The starting design was a 64-residue minibinder that laid two helices and their connecting loop against the DNA mismatch repair protein MutT.

Target sequence: MPIPDFIVEIRRKIGTDPLWLPGVKAAVTRENQGTEVLLVQRADNGKWTLPAGILEPGEEPAVGCMREVLEETGIEARVTKLAGIATTDLMVYPNGDQAQYLDIIFALEYFSGTAHVADDENLAVQWSKVDDLPADCPPKHRRAIEWALDNSPAPKFVT

Starting sequence: SLEALEAFLAELEERVERFIRIVKKKLKWYNMDIDDPGFQELYKKMFKTFINVVEKRIEEFRAQ

Backbone model:
Amino acid sequence: MPIPDFIVEIRRKIGTDPLWLPGVKAAVTRENQGTEVLLVQRADNGKWTLPAGILEPGEEPAVGCMREVLEETGIEARVTKLAGIATTDLMVYPNGDQAQYLDIIFALEYFSGTAHVADDENLAVQWSKVDDLPADCPPKHRRAIEWALDNSPAPKFVT
Amino acid sequence: SLEALEAFLAELEERVERFIRIVKKKLKWYNMDIDDPGFQELYKKMFKTFINVVEKRIEEFRAQ
């Protein structure tokens, strides 16, 4: 995920203070002797996570979600529903920068492409069986997958 | 075959080059010096993850 120019400019003005940013998570699935979900392995913590990223100013969330999937993994996928919305935990980065995200979660269906590492944020990409996710897939990513697989068309949210 | 081996070695080289780019990008993103202790802690985690990825790919190639 490239560093968005607008964030670079904001950081020049506010330093490390907390930012509230719009983000997307992509639960891309395919059928291959059962349902599989697309995961990326983050270089910075080694965890297996959904493709995710920050929306650019003026970008529609579903468009940004499909963009992040393509940029991170080389996969073309189509949004099938809004799975839900939530917030992330507050992130504190090694330099003291702080951020928390509005987390817009989409379900997507695989359309084309071969999954591979296509960015400079991840070290691996894989399809994982939804009933056998990696142990180090974080709880909020597991929840996002569950929301995306839910048969209800209504988006989920926390109350 | 020799062709399969050469392609695999090219893949490993690309993975190394990507890892180097990731490290450089993190230094720039965080505006940190490579000698910063906080960055060194991050680097250790990143390197461990990278080595595990490479080891898994070697095992998968050998099993083909």

Every structure and binding effect described here was computed, and none was measured.

Helix 1 faced an acidic surface. Binder R18 and R21 formed salt bridges with target D120, binder K25 with target E121, and binder K26 with target D44 and E121, while binder I22 packed among target A43, D120 and L123. Further along, binder W29 rested on the target's N-terminus, and binder Y30 and M32 met the target loop at P94 and N95. From helix 2, binder L42 touched target D44, and binder T49 and F50 lay against target L123.

With M46→V in binder helix 2, binding was expected to decrease sharply relative to the starting design. The methionine had only grazed target A43, D44 and L123, yet the mutant could not be placed reliably on the target. Such light contacts did not explain the loss, though a β-branched valine may have suited the helix poorly.

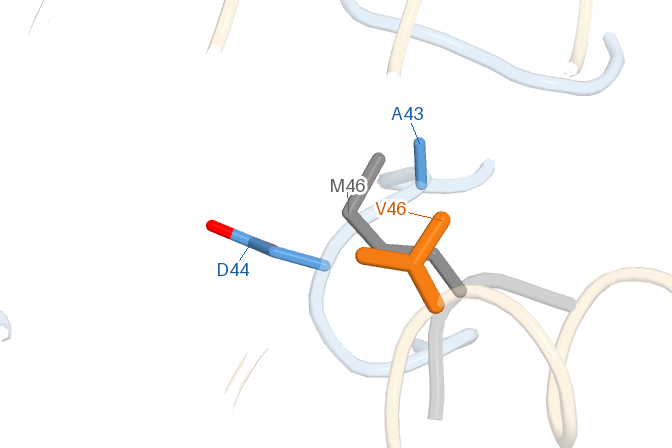
Binder M46→V beside target A43 and D44, with the old side chain in gray, the new one in orange and target residues in blue. The close-ups each come from a single predicted structure, whose polar contacts are dashed; the text counts only contacts that most of the models share.

When R18→Y was present, the binder's modelled hold loosened greatly. The arginine had paired with target D120 and hydrogen-bonded to the backbone of target V117 and D119. Tyrosine packed along the same loop and bonded to the backbone of target D119 and N122, but the salt bridge was gone, and binder R15 lost its bond to target L123. Broader packing apparently could not replace a positive charge here.

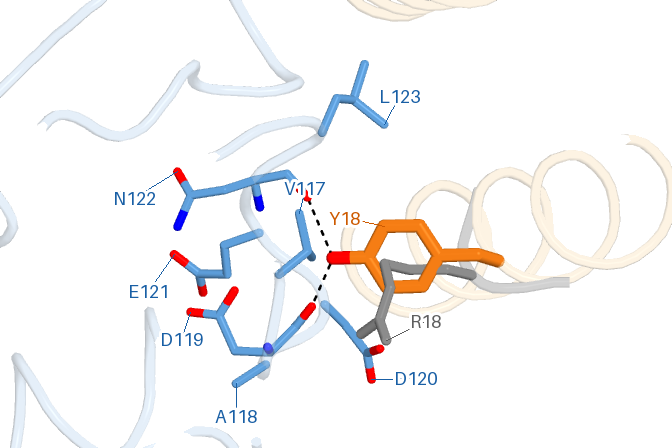
Binder R18→Y with the target stretch from V117 to L123.

R21→K, compared with the starting design, produced much looser predicted binding. Arginine had packed on target D120 and formed a salt bridge with it, whereas the lysine mutant found no dependable binding position. Since the charge was kept, the reach or shape of the guanidinium group probably mattered.

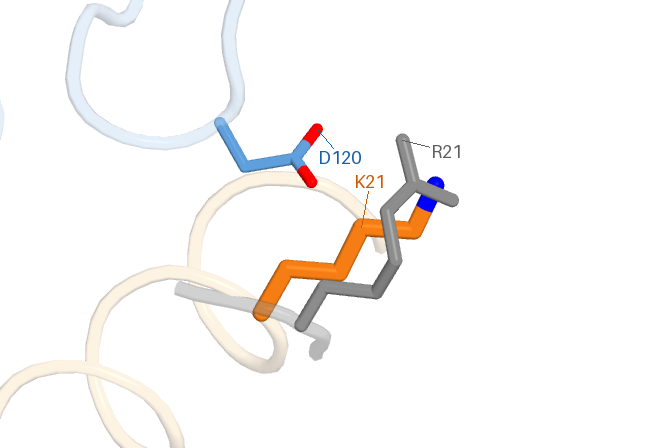
Binder R21→K next to target D120.

Putting R21→N into the binder was predicted to make binding far weaker. This mutant also lacked a well-defined placement. Asparagine is short and neutral, so it presumably could not stand in for the arginine at target D120.

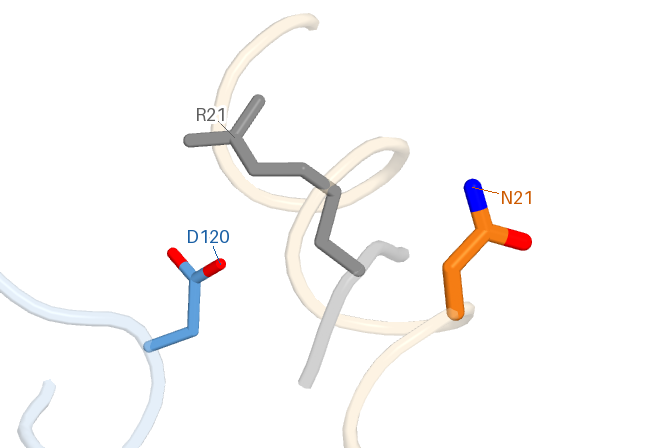
Binder R21→N, laid onto the earlier design's pose, with target D120.

For M46→Y, the computed verdict was strongly destabilizing for binding. The ring packed on target A43 and D44, which methionine had only brushed, and binder K45 and T49 gained contacts with target D44. However, binder R15 and R18 lost their hydrogen bonds to the target backbone. The bulkier residue may have shifted the binder, favoring helix 2 at the expense of helix 1.

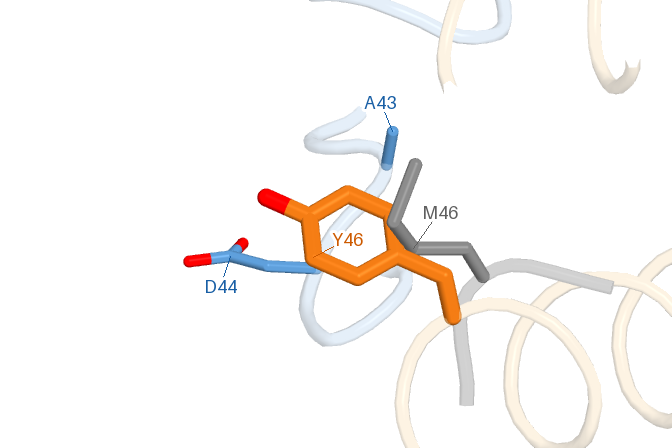
Binder M46→Y with target A43 and D44.

The prediction for M32→L, in the binder's loop, was that it weakened binding. Leucine packed on target P94 and N95 as methionine had, while binder T49 lost touch with target Q41. The local contacts gave no clear reason, although a flexible, unbranched chain may have fitted better.

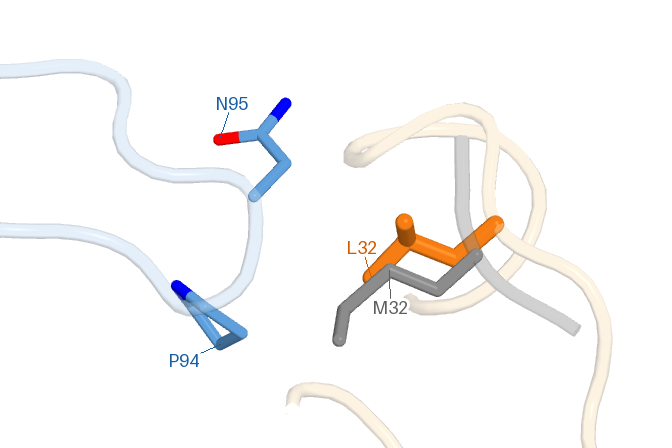
Binder M32→L against target P94 and N95.

Once T49→N was made in helix 2, binding was expected to increase over the starting design. Threonine had packed on target Q41, G46 and L123. Asparagine kept the contact with target G46 and made a hydrogen bond to the backbone of target A43. Elsewhere, binder I22 gained packing on target E121, binder K25 on target D120, and binder V53 on target L123. An amide is a natural partner for exposed backbone, and this one may have helped both helices settle. The mutant became the current lead, and N49 was carried forward.

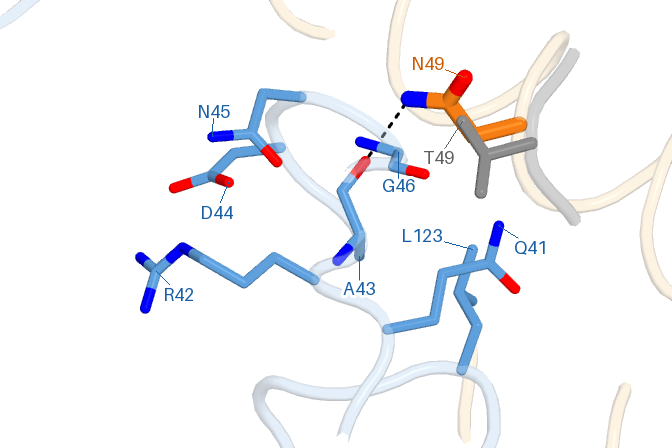
Binder T49→N with target Q41 through G46 and L123.

With R15→K added to the current lead, the predicted hold on the target loosened. Arginine had hydrogen-bonded to the backbone of target L123, but lysine made no lasting contact. It was probably too short to span the gap from this end of helix 1.

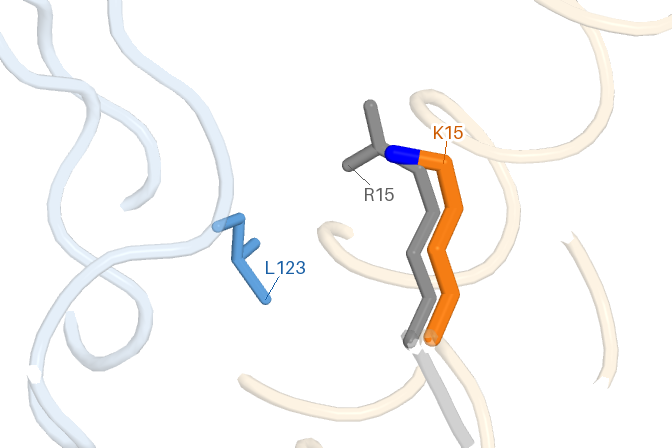
Binder R15→K near target L123.

R21→K, now tested alongside N49, produced looser computed binding than the current lead. This time the lysine could be seen packing on target D120, but without the arginine's salt bridge. That supported the inference that the position needed the geometry of arginine as well as its charge.

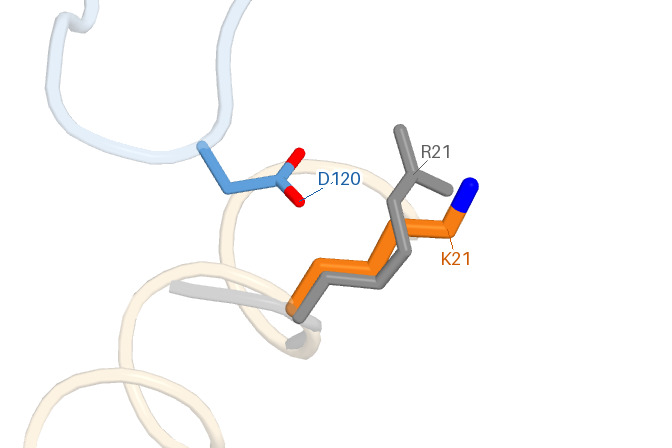
Binder R21→K with target D120.

Adding K25→I was expected to make binding much weaker. In the current lead, the lysine formed a salt bridge with target E121, hydrogen-bonded to the backbone of target M1, and packed on target M1, D120 and E121. The mutant had no reliable docked arrangement, plausibly because isoleucine offered neither charge nor a side-chain hydrogen bond to this polar patch.

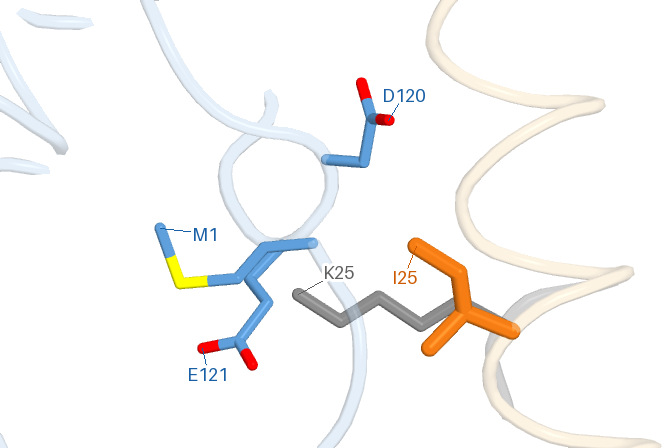
Binder K25→I, overlaid on the earlier design's pose, with target M1, D120 and E121.

The change K26→N drew a modelled verdict of heavily destabilizing for binding. Lysine had paired with target D44 despite lying near the like charge of target R42, and with asparagine the binder's position became uncertain. The salt bridge seemed to be worth more than any relief from that repulsion.

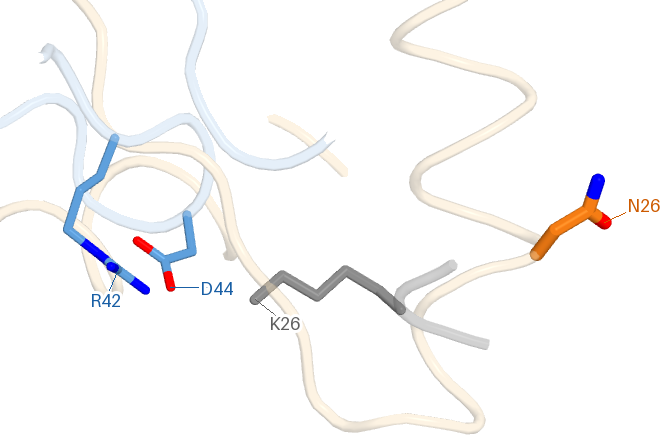
Binder K26→N, set on the earlier design's pose, with target R42 and D44.

The expectation for I22→K was that it weakened binding severely. Isoleucine had packed on target A43, D120 and E121, and no convincing complex emerged with lysine. Although the neighboring acids might seem to invite a positive charge, this spot probably needed a compact nonpolar side chain, and burying an amine would have been costly.

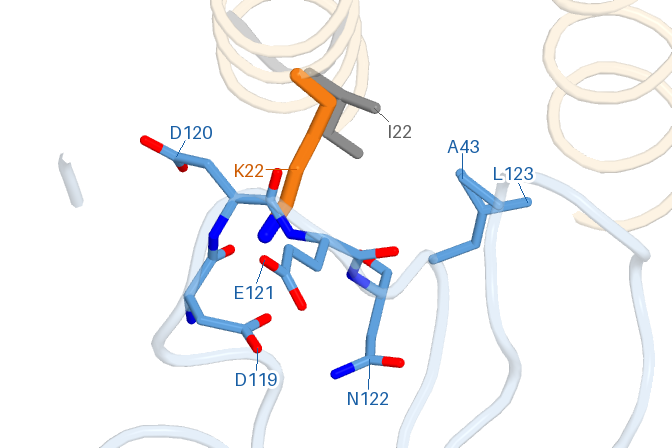
Binder I22→K, laid onto the earlier design's pose, with target A43 and D119 through L123.

With Y30→R, binding was expected to fall far below that of the current lead. Arginine kept the packing on target Y93 and N95 and the main-chain hydrogen bond to N95, but lost target P94. Binder K26 gained a salt bridge with target E121, while binder I22 lost its packing there and binder R18 lost its bonds to the backbone of target V117 and D119. Aromatic rings sit well on proline, and removing this one may have disturbed the seating of the whole helix.

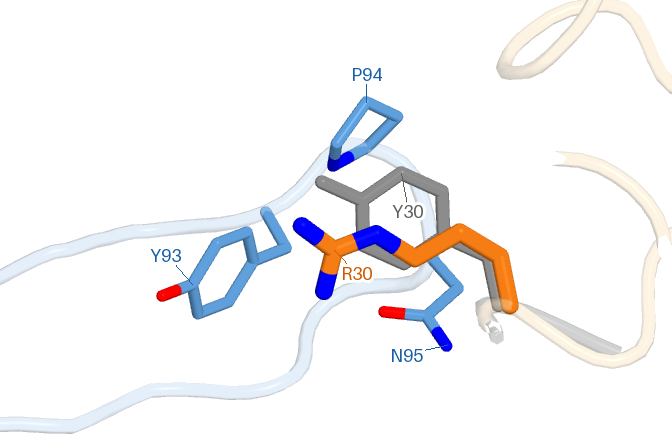
Binder Y30→R with target Y93, P94 and N95.

Once M32→Q was in place, the binder's computed grip slackened greatly. Methionine had rested on target P94 and N95, and the glutamine mutant could not be positioned with any certainty. The side chains are similar in length, so the polar amide was the likely problem. Together with the leucine result, this suggested that both shape and nonpolar character counted.

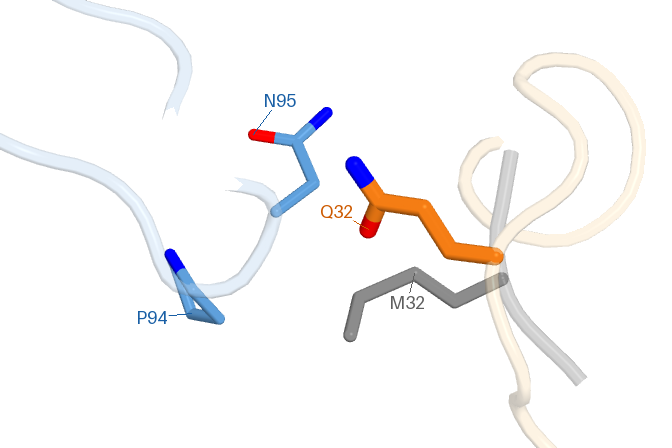
Binder M32→Q, overlaid on the earlier design's pose, with target P94 and N95.

Y30→F, set against the current lead, produced tighter predicted binding. Phenylalanine kept the packing on target Y93, P94 and N95, along with the main-chain hydrogen bond to N95, so the contacts alone did not explain the gain. The ring appeared to be the useful part, and the tyrosine hydroxyl may have given up water without finding a target partner. This mutant became the current lead, carrying F30 and N49 forward.

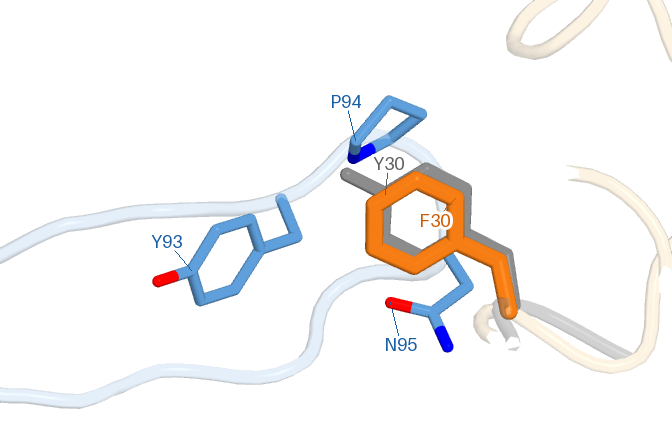
Binder Y30→F with target Y93, P94 and N95.

Introducing K25→R was predicted to make binding weaker. Arginine preserved the salt bridge with target E121, the bond to the backbone of target M1 and the packing on target D120, but no longer packed on target M1 or E121. The slimmer lysine seemed to fit better between the N-terminus and the acidic loop.

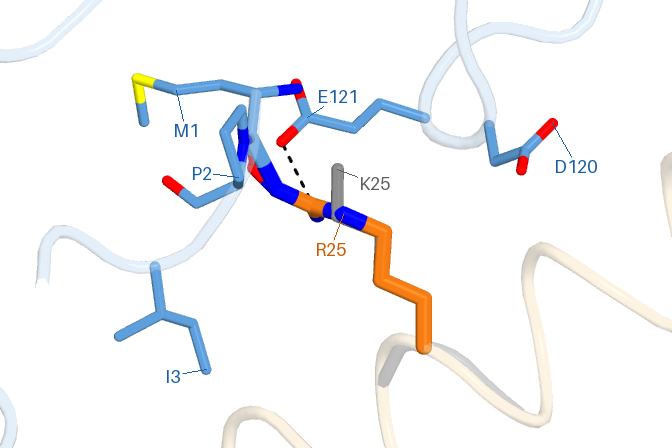
Binder K25→R with target M1, P2, I3, D120 and E121.

For W29→D, the predicted verdict was sharply destabilizing for binding. Tryptophan had covered target P2, I3 and P4, and the aspartate mutant had no trustworthy placement. A small, charged side chain was presumably a poor substitute for a broad ring on this nonpolar stretch.

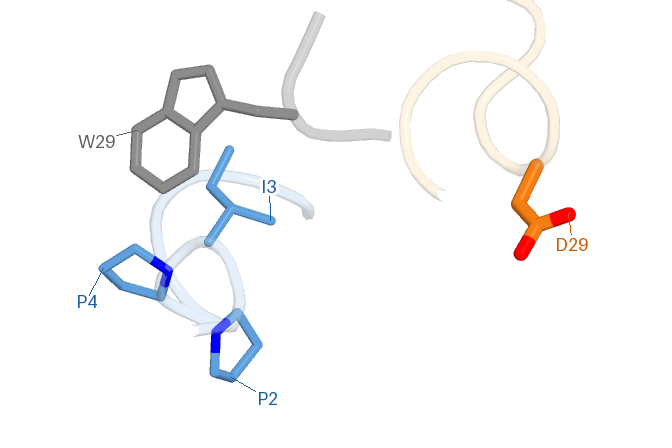
Binder W29→D, set on the earlier design's pose, with target P2, I3 and P4.

The forecast for K45→E in helix 2 was that it weakened binding greatly. Lysine had only skimmed target A43 and D44, and glutamate made similarly faint contact with target D44 and N45. Direct contacts did not account for so large an effect, but bringing a negative charge near target D44 could have caused repulsion.

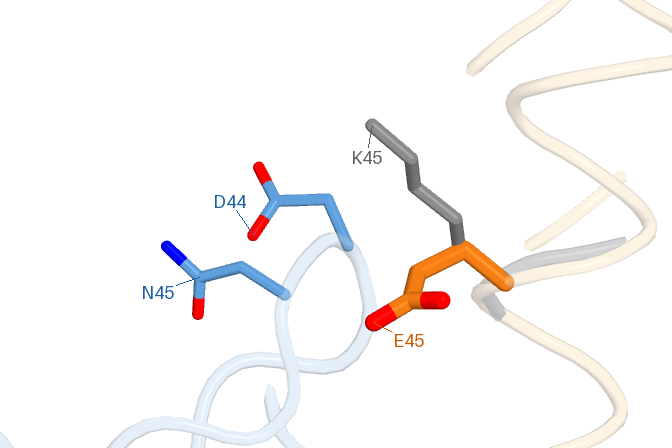
Binder K45→E near target D44 and N45.

With G38→A, also in helix 2, binding was expected to decrease relative to the current lead. Glycine had scarcely reached target P94, whereas alanine packed on it. The added contact brought no benefit, perhaps because the methyl group crowded a proline already met by binder F30, M32 and L42.

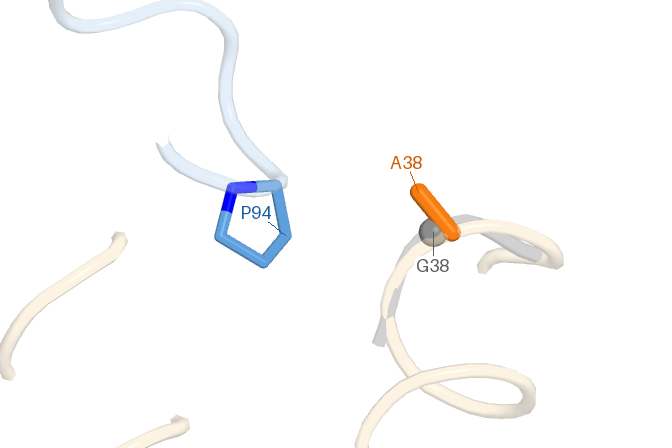
Binder G38→A beside target P94.

The best design overall was Y30→F + T49→N. It was predicted to bind far better than the starting design, and its interface was modelled with confidence.

Final sequence: SLEALEAFLAELEERVERFIRIVKKKLKWFNMDIDDPGFQELYKKMFKNFINVVEKRIEEFRAQ

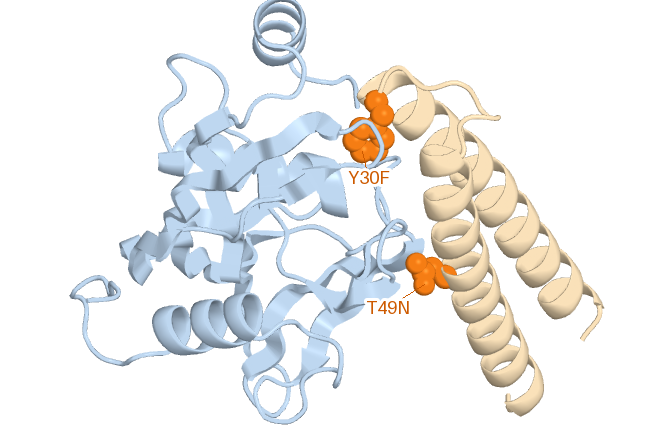
The whole final complex, with the target in pale blue, the binder in pale orange and the changed side chains, F30 and N49, as orange spheres.

The predictions favored a binder that met this target's acidic loops with particular basic side chains. Arginine was preferred at binder positions 18 and 21, facing target D120, and at 15, reaching the backbone of target L123. Lysine was preferred at binder positions 25 and 26, paired with target E121 and D44. Nonpolar packing accompanied these charges, with binder I22 between target A43 and the acidic loop, binder W29 on the target's N-terminus, and binder F30 and M32 around target P94. On helix 2, the models favored asparagine at 49 for the backbone of target A43, while binder F50 and V53, which were never varied, covered target L123.

The same predictions argued against treating lysine and arginine as interchangeable, putting charged or polar groups at binder positions 22, 29, 30 or 32, and placing an acid at binder position 45. They also disfavored filling space merely to add contact: binder M46 fared better than either valine or tyrosine, and binder G38 better than alanine.